# Edits to a minibinder against a Pichiaceae UBC core domain-containing protein

Target, a UBC core domain-containing protein from Pichiaceae: MGFGSNRILKELKQFQASDSLQLIPSDDISVQYVDMKVGNNPLYPETYRLRFIIEDDYPFAPPQVQFVGPNKIPIHPHIYSNGHICLNILYDGWSPANSLRTVSLSVQSMLSGNTDGSRPEGDHQYCKSAPKNPLHSKWVFDDDSI

Starting minibinder: SREEFLRTLDAGVMEAIALIVEGGQEENLDPMLRALARYFERQTGEEISPERMAMYRRYLAEARRRQ

Every structure and binding outcome described here was computed, and none was measured.

1. The first mutant changed binder alanine 16 to threonine, arginine 38 to histidine and tyrosine 39 to leucine, and it underperformed the starting design in silico. His38 gave up the salt bridge to target Asp57. Leu39 still lay against target Phe60 and Pro96, but lost the tyrosine's packing and backbone hydrogen bond with Trp94. Those losses probably outweighed the gains, which included Thr16 reaching target Phe3.

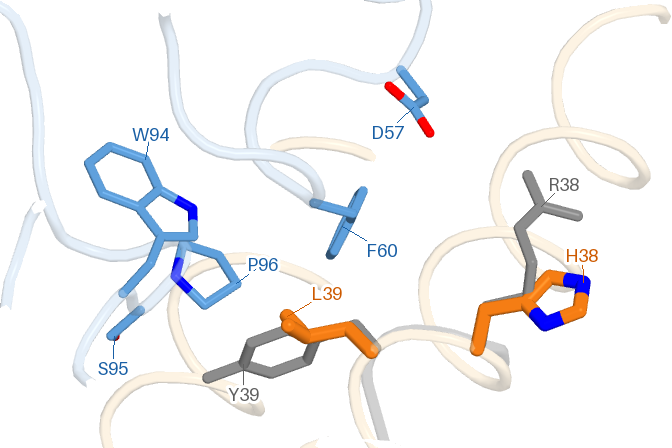
Tyrosine 39 to leucine and arginine 38 to histidine, with old side chains in gray, new ones in orange, and target residues including Asp57, Phe60 and Trp94 in blue. The close-ups each come from a single predicted structure, whose polar contacts are dashed; the text goes by what most predictions agree on, which may be fewer bonds.

2. Changing threonine 8 to valine and glutamate 41 to arginine gave a mutant that outperformed the start in silico and became the current lead. On helix 1, Thr8 had rested on target Ala97, whereas Val8 only grazed Ser95 and Ala97. Position 41, on helix 2, made no lasting contact in either form, so the contacts left the gain unexplained.

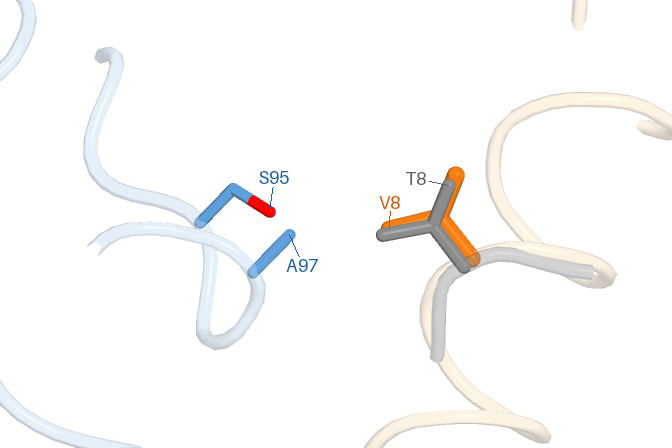
Threonine 8 to valine, beside target Ser95 and Ala97.

3. With leucine 19 to tryptophan, glutamine 25 to tyrosine and alanine 35 to lysine, the binder heavily underperformed the current lead in silico. It could no longer be placed reliably on the target. Leu19 had covered target Asn6 and Arg7, Gln25 had hydrogen-bonded to Asn6, and Ala35 had fitted against Phe3, Asp57 and Phe60. Each replacement was bulkier, making crowding a plausible cause.

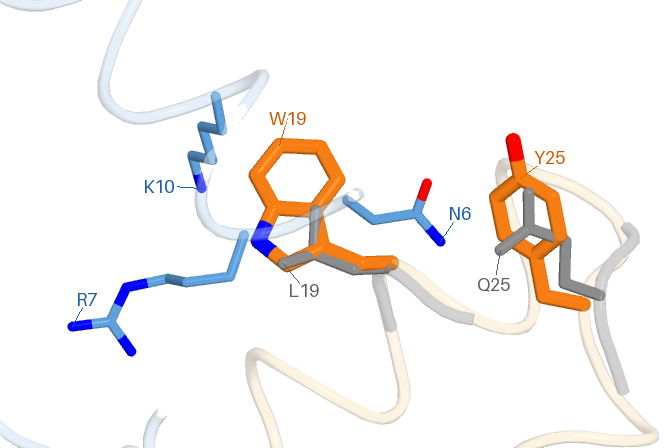
Leucine 19 to tryptophan and glutamine 25 to tyrosine, overlaid on the earlier pose near target Asn6, Arg7 and Lys10.

4. The single edit of glutamine 25 to aspartate outperformed the current lead in silico and was kept. This loop residue hydrogen-bonded to target Asn6 both before and after. A short, negatively charged side chain may have suited the start of the target's helix, where backbone amides and Arg7 offered a positive environment.

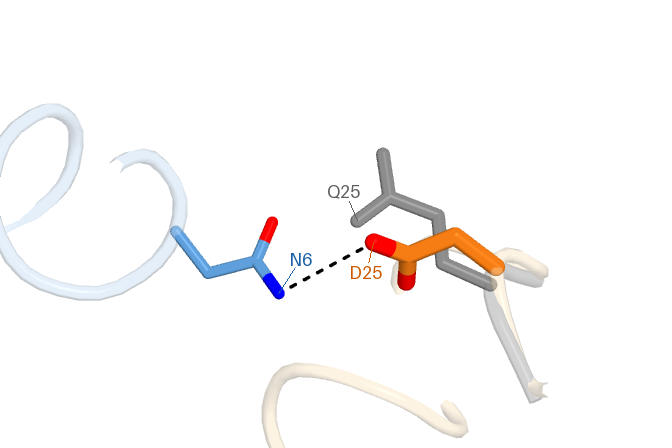
Glutamine 25 to aspartate, next to target Asn6.

5. Glycine 23 to alanine roughly matched the current lead in silico and was not adopted. The glycine, late in helix 1, had made no persistent contact, and the added methyl merely brushed target Asn6, apparently too little to matter alone.

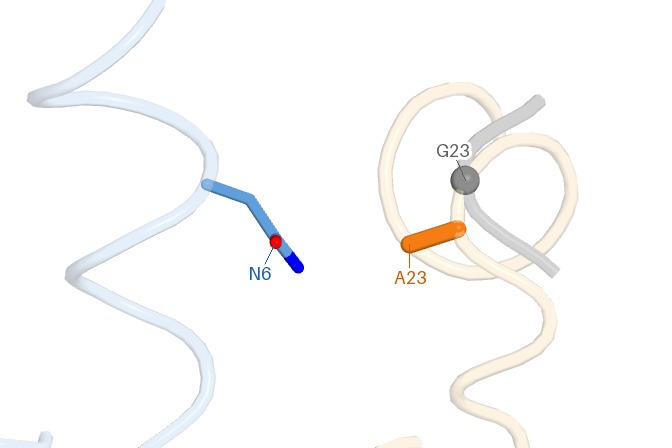
Glycine 23 to alanine, near target Asn6.

6. A mutant combining alanine 37 to glycine, phenylalanine 40 to tyrosine and alanine 61 to glutamate ran level with the current lead in silico and was set aside. These binder positions, in helices 2 and 3, did not engage the target before or after, consistent with the neutral result.

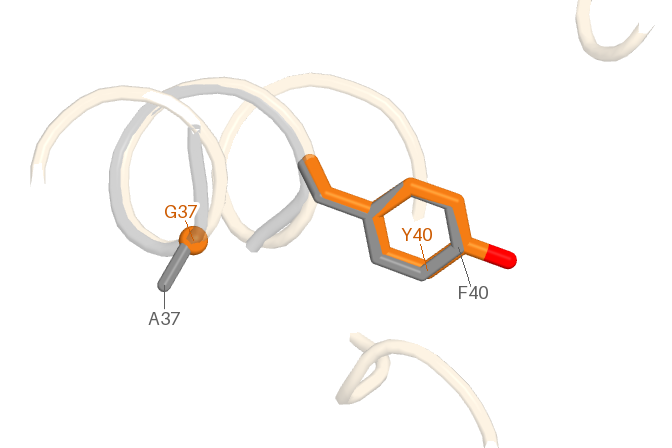
Alanine 37 to glycine and phenylalanine 40 to tyrosine, with no target residue near enough to draw.

7. Isoleucine 20 to methionine underperformed in silico, leaving the current lead in place. Either side chain only skimmed target Phe3 and Asn6. Along the same helix, however, binder Glu15 lost its salt bridge to target Arg7, and binder Ala16 came off target Phe60. The longer, more flexible methionine may have altered how helix 1 sat.

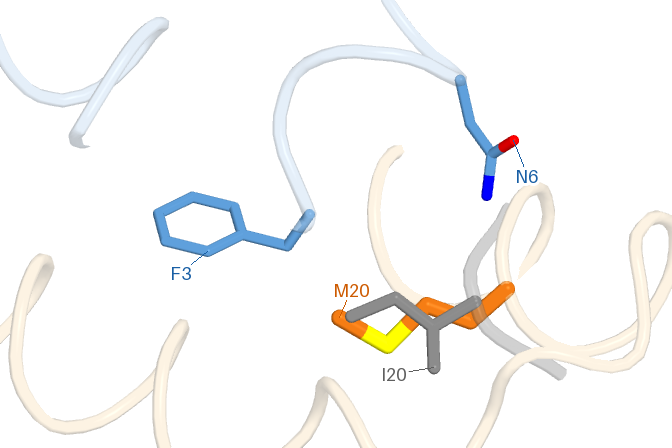
Isoleucine 20 to methionine, with target Phe3 and Asn6.

8. Glutamate 15 to aspartate, paired with aspartate 25 to leucine, underperformed the current lead by a wide margin in silico. The shorter Asp15 kept the salt bridge to target Lys10 but not the one to Arg7. Leu25, whose side chain cannot hydrogen-bond, made only glancing contact with target Asn6. Weaker polar pairing with this target helix was the likely cost, though the edits' shares could not be separated.

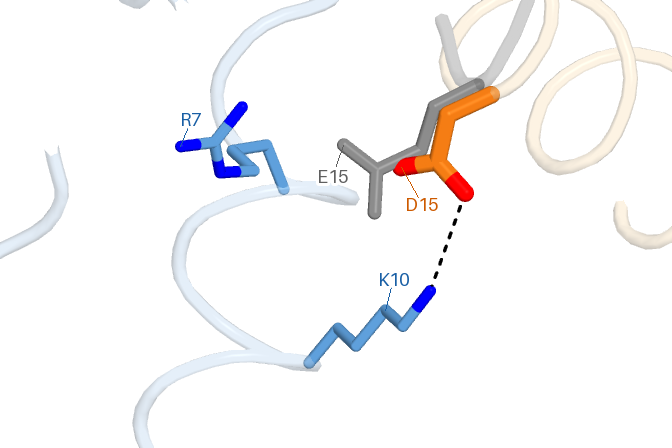
Glutamate 15 to aspartate, facing target Arg7 and Lys10.

9. When leucine 36 was changed to isoleucine, the mutant performed about as well as the current lead in silico and did not replace it. Both isomers sat against target Phe60. Binder Leu9 gained contact with that ring as binder Ala35 lost it. The bridge from binder Glu15 to target Arg7 also disappeared, suggesting that it was dispensable.

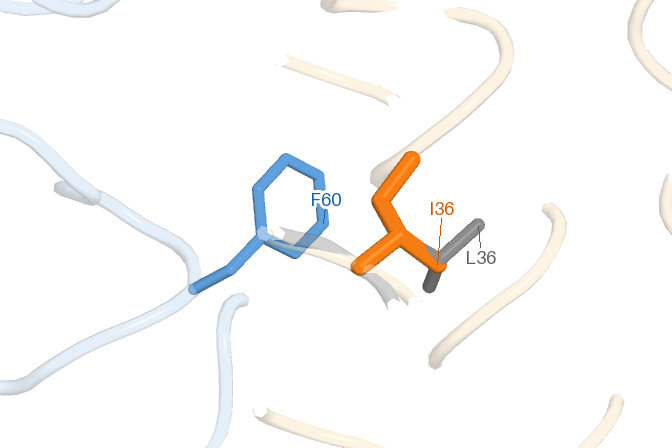
Leucine 36 to isoleucine, beside target Phe60.

10. Together, isoleucine 20 to leucine, glycine 23 to alanine and leucine 36 to isoleucine outperformed the current lead in silico, and all were carried forward. Leu20 remained at the fringe of target Phe3 and Asn6, Ala23 brushed Asn6, and Ile36 stayed on Phe60. The contacts lost in mutant 9 were lost again. Since the latter two edits had each been neutral, the gain presumably came from Leu20 or from the combination, although the contacts did not show how.

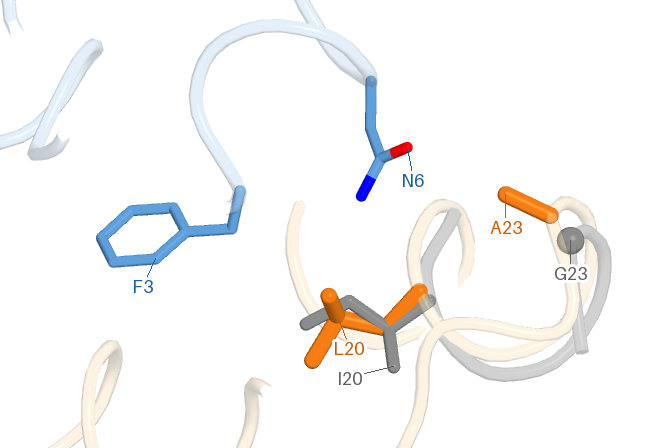
Isoleucine 20 to leucine and glycine 23 to alanine, near target Phe3 and Asn6.

11. The next mutant carried leucine 9 to arginine, valine 13 to proline and arginine 38 to lysine, and it severely underperformed the current lead in silico. No trustworthy bound arrangement emerged. Val13 had leaned on target Phe60, with Leu9 at the ring's edge, while Arg38 had paired with target Asp57. A proline within helix 1 and a charge beside that aromatic ring were both plausible disruptions.

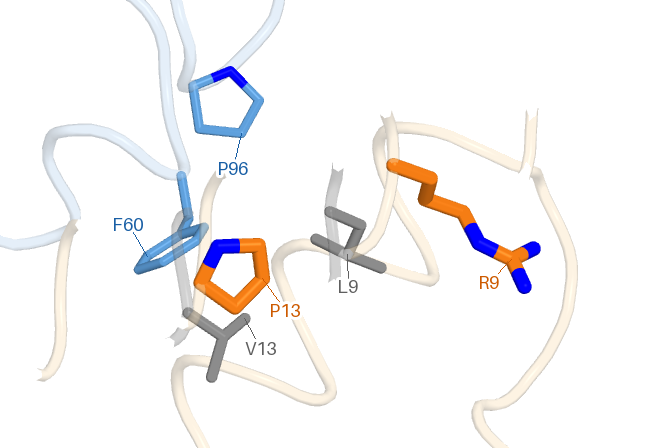
Valine 13 to proline and leucine 9 to arginine, superimposed on the earlier pose by target Phe60 and Pro96.

12. Glycine 12 to tyrosine, glutamate 15 to aspartate and methionine 32 to alanine greatly underperformed the current lead in silico. Gly12 had grazed target Phe60, whereas Tyr12 reached Pro96 and Ala97. Asp15 held the bridge to target Lys10. Ala32 kept target Phe3 but lost Phe60, and binder Tyr39 lost both Phe60 and its hydrogen bond to the target Trp94 backbone. Looser packing around Phe60 seemed the likeliest explanation.

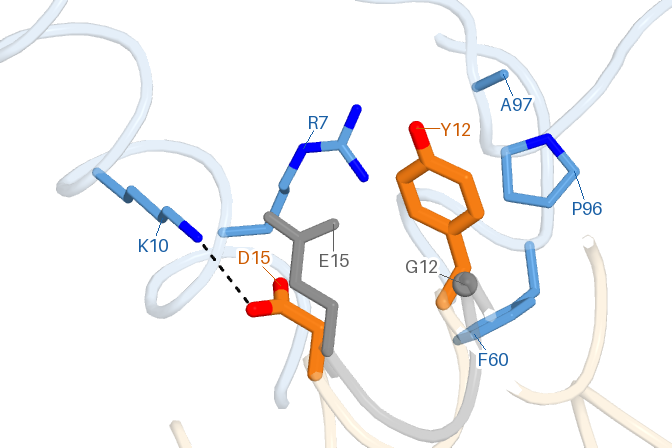
Glycine 12 to tyrosine and glutamate 15 to aspartate, with target Arg7, Lys10, Phe60, Pro96 and Ala97.

13. Alanine 11 to proline underperformed the current lead in silico and was dropped. Neither residue made a sustained contact with the target. Proline lacks the amide hydrogen needed for helical hydrogen bonding, so the penalty probably arose within helix 1 itself.

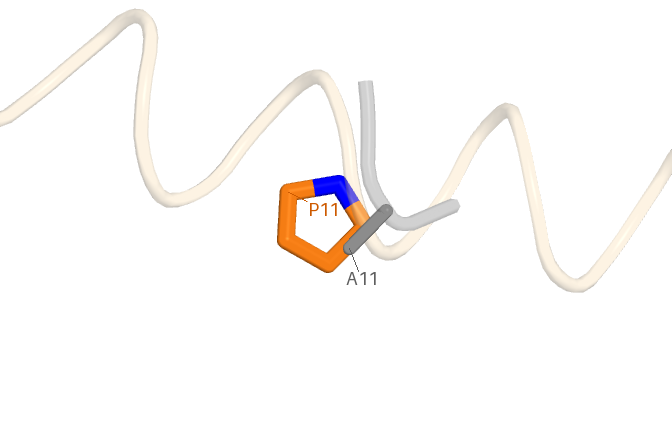
Alanine 11 to proline, with the old binder overlaid on the new pose and no target residue in range.

14. Changing isoleucine 36 to tryptophan made the binder underperform the current lead sharply in silico. Both side chains contacted target Phe60, so the contacts alone gave no explanation. The indole may simply have been too large for a space suited to an aliphatic residue.

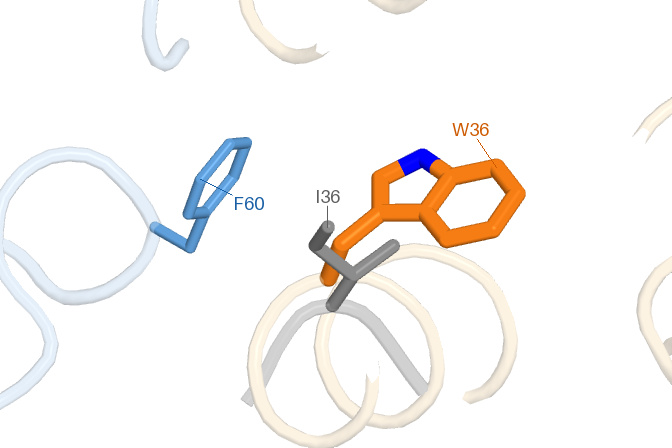
Isoleucine 36 to tryptophan, beside target Phe60.

15. The mutant with phenylalanine 5 to tyrosine, glutamate 26 to serine and leucine 29 to proline outperformed the current lead in silico and took its place. None of these positions engaged the target before or after, yet the binder shifted. Its Glu15 left target Lys10 for Ala97, its Ala16 met target Pro96, and its Leu20 settled onto target Phe3. Binder Val13 and Leu19 withdrew from target Phe60 and Asn6, respectively. Proline is often tolerated at the start of a helix, and Pro29 with Ser26 may have reshaped the turn into helix 2, but no edit was tested alone.

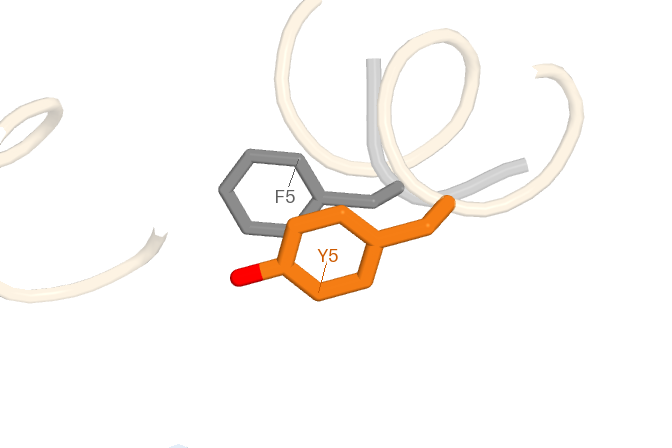
Phenylalanine 5 to tyrosine, with the old binder superimposed on the new pose and no target residue close enough to show.

16. Isoleucine 36 to valine was on a par with the current lead in silico, so isoleucine stayed. The smaller branched side chain still reached target Phe60, suggesting that this position could spare a carbon.

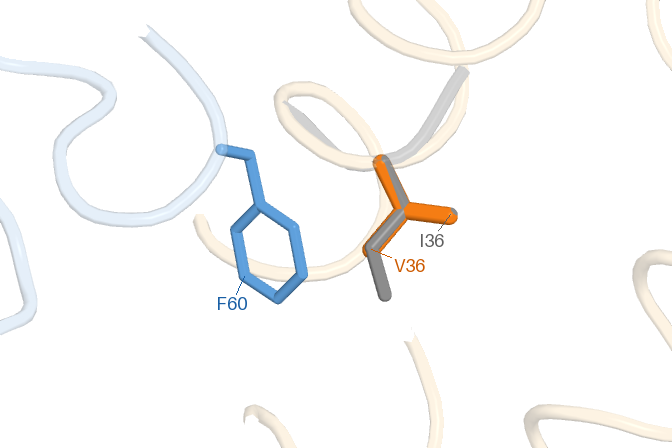
Isoleucine 36 to valine, beside target Phe60.

17. Proline 31 to isoleucine with glutamine 43 to histidine made no appreciable difference in silico, and the current lead stood. Ile31 lay on target Phe3 as the proline had. His43 preserved the hydrogen bond to the target Asp92 backbone and added packing against Asp92 and Trp94. That gain was perhaps offset as binder Tyr39 and Leu19 lost their packing with target Trp94 and Arg7, respectively.

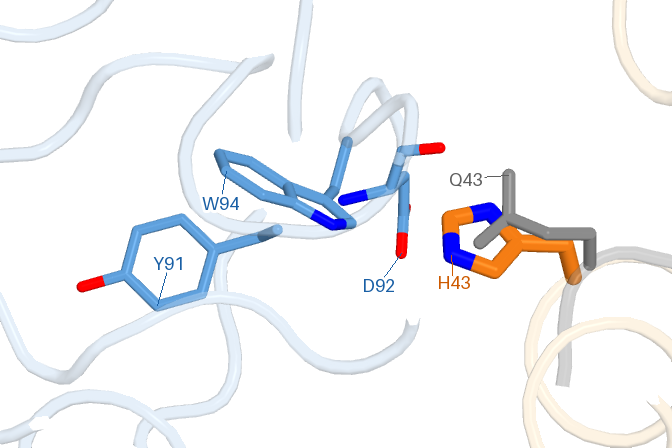
Glutamine 43 to histidine, with target Tyr91, Asp92 and Trp94.

18. Alanine 23 to glutamate, isoleucine 36 to lysine and tyrosine 39 to lysine produced a mutant that drastically underperformed the current lead in silico. Its position on the target became uncertain. Ala23 had nestled against target Asn6 and Arg7, Ile36 against Phe60, and Tyr39 across Phe60, Trp94 and Pro96. Placing charges on that largely hydrophobic Phe60 patch was probably costly, as was removing the tyrosine's hydrogen bond.

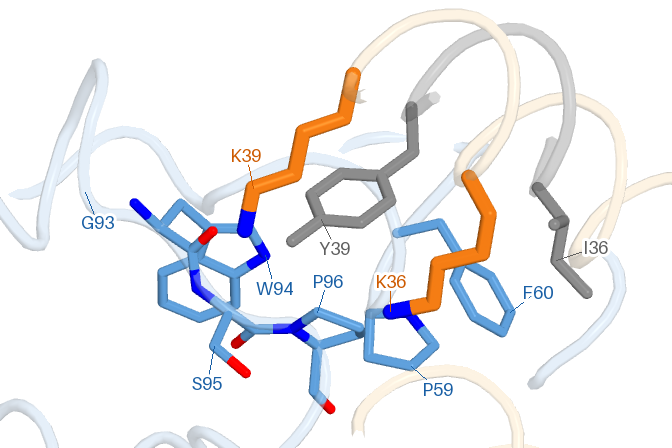
Tyrosine 39 to lysine and isoleucine 36 to lysine, overlaid on the earlier pose near target Pro59, Phe60, Trp94 and Pro96.

The best design overall was mutant 15, which also carried the edits of mutants 2, 4 and 10. It far outperformed the start in silico, and its interface was predicted with confidence.

Final sequence: SREEYLRVLDAGVMEAIALLVEAGDSENPDPMLRAIARYFRRQTGEEISPERMAMYRRYLAEARRRQ

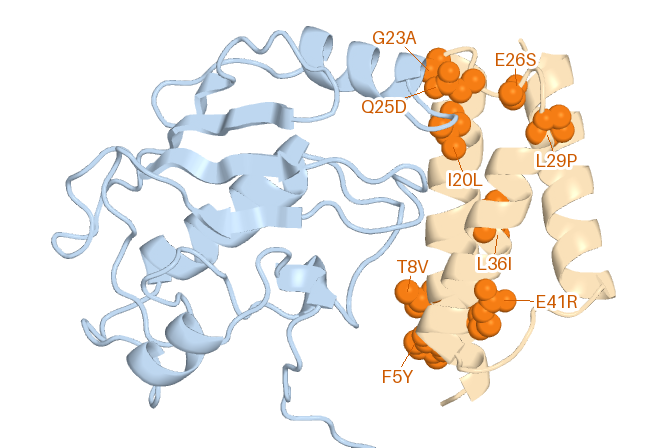
The whole final complex, with the target in pale blue, the binder in pale orange and side chains that differ from the start as orange spheres.

The predictions favored a hydrophobic face over target Phe3 and Phe60, built from binder Ala16, Leu20, Pro31, Met32, Ala35 and Ile36. Position 36 accepted leucine, isoleucine or valine, but not tryptophan. Binder Tyr39 extended this face over target Trp94 and Pro96, supplying both an aromatic ring and a hydrogen bond to the Trp94 backbone.

Around that core, the favored design used polar partners. The clearest preference was for aspartate at binder position 25, which hydrogen-bonded to target Asn6 and the backbone of Asn6 and Arg7. Binder Glu22 and Arg38 formed salt bridges with target Lys10 and Asp57, respectively, while binder Arg42 and Gln43 hydrogen-bonded to the target backbone at Phe60 and Asp92.

The predictions disfavored proline within helix 1. They also went against mutants that put charges near target Phe60, enlarged the residues at binder positions 12, 19 and 35, or trimmed binder Met32 or Tyr39, although those edits were only seen in combinations. Overall, they favored intact helices presenting small to medium hydrophobic side chains and a tyrosine, with complementary charges at the rim.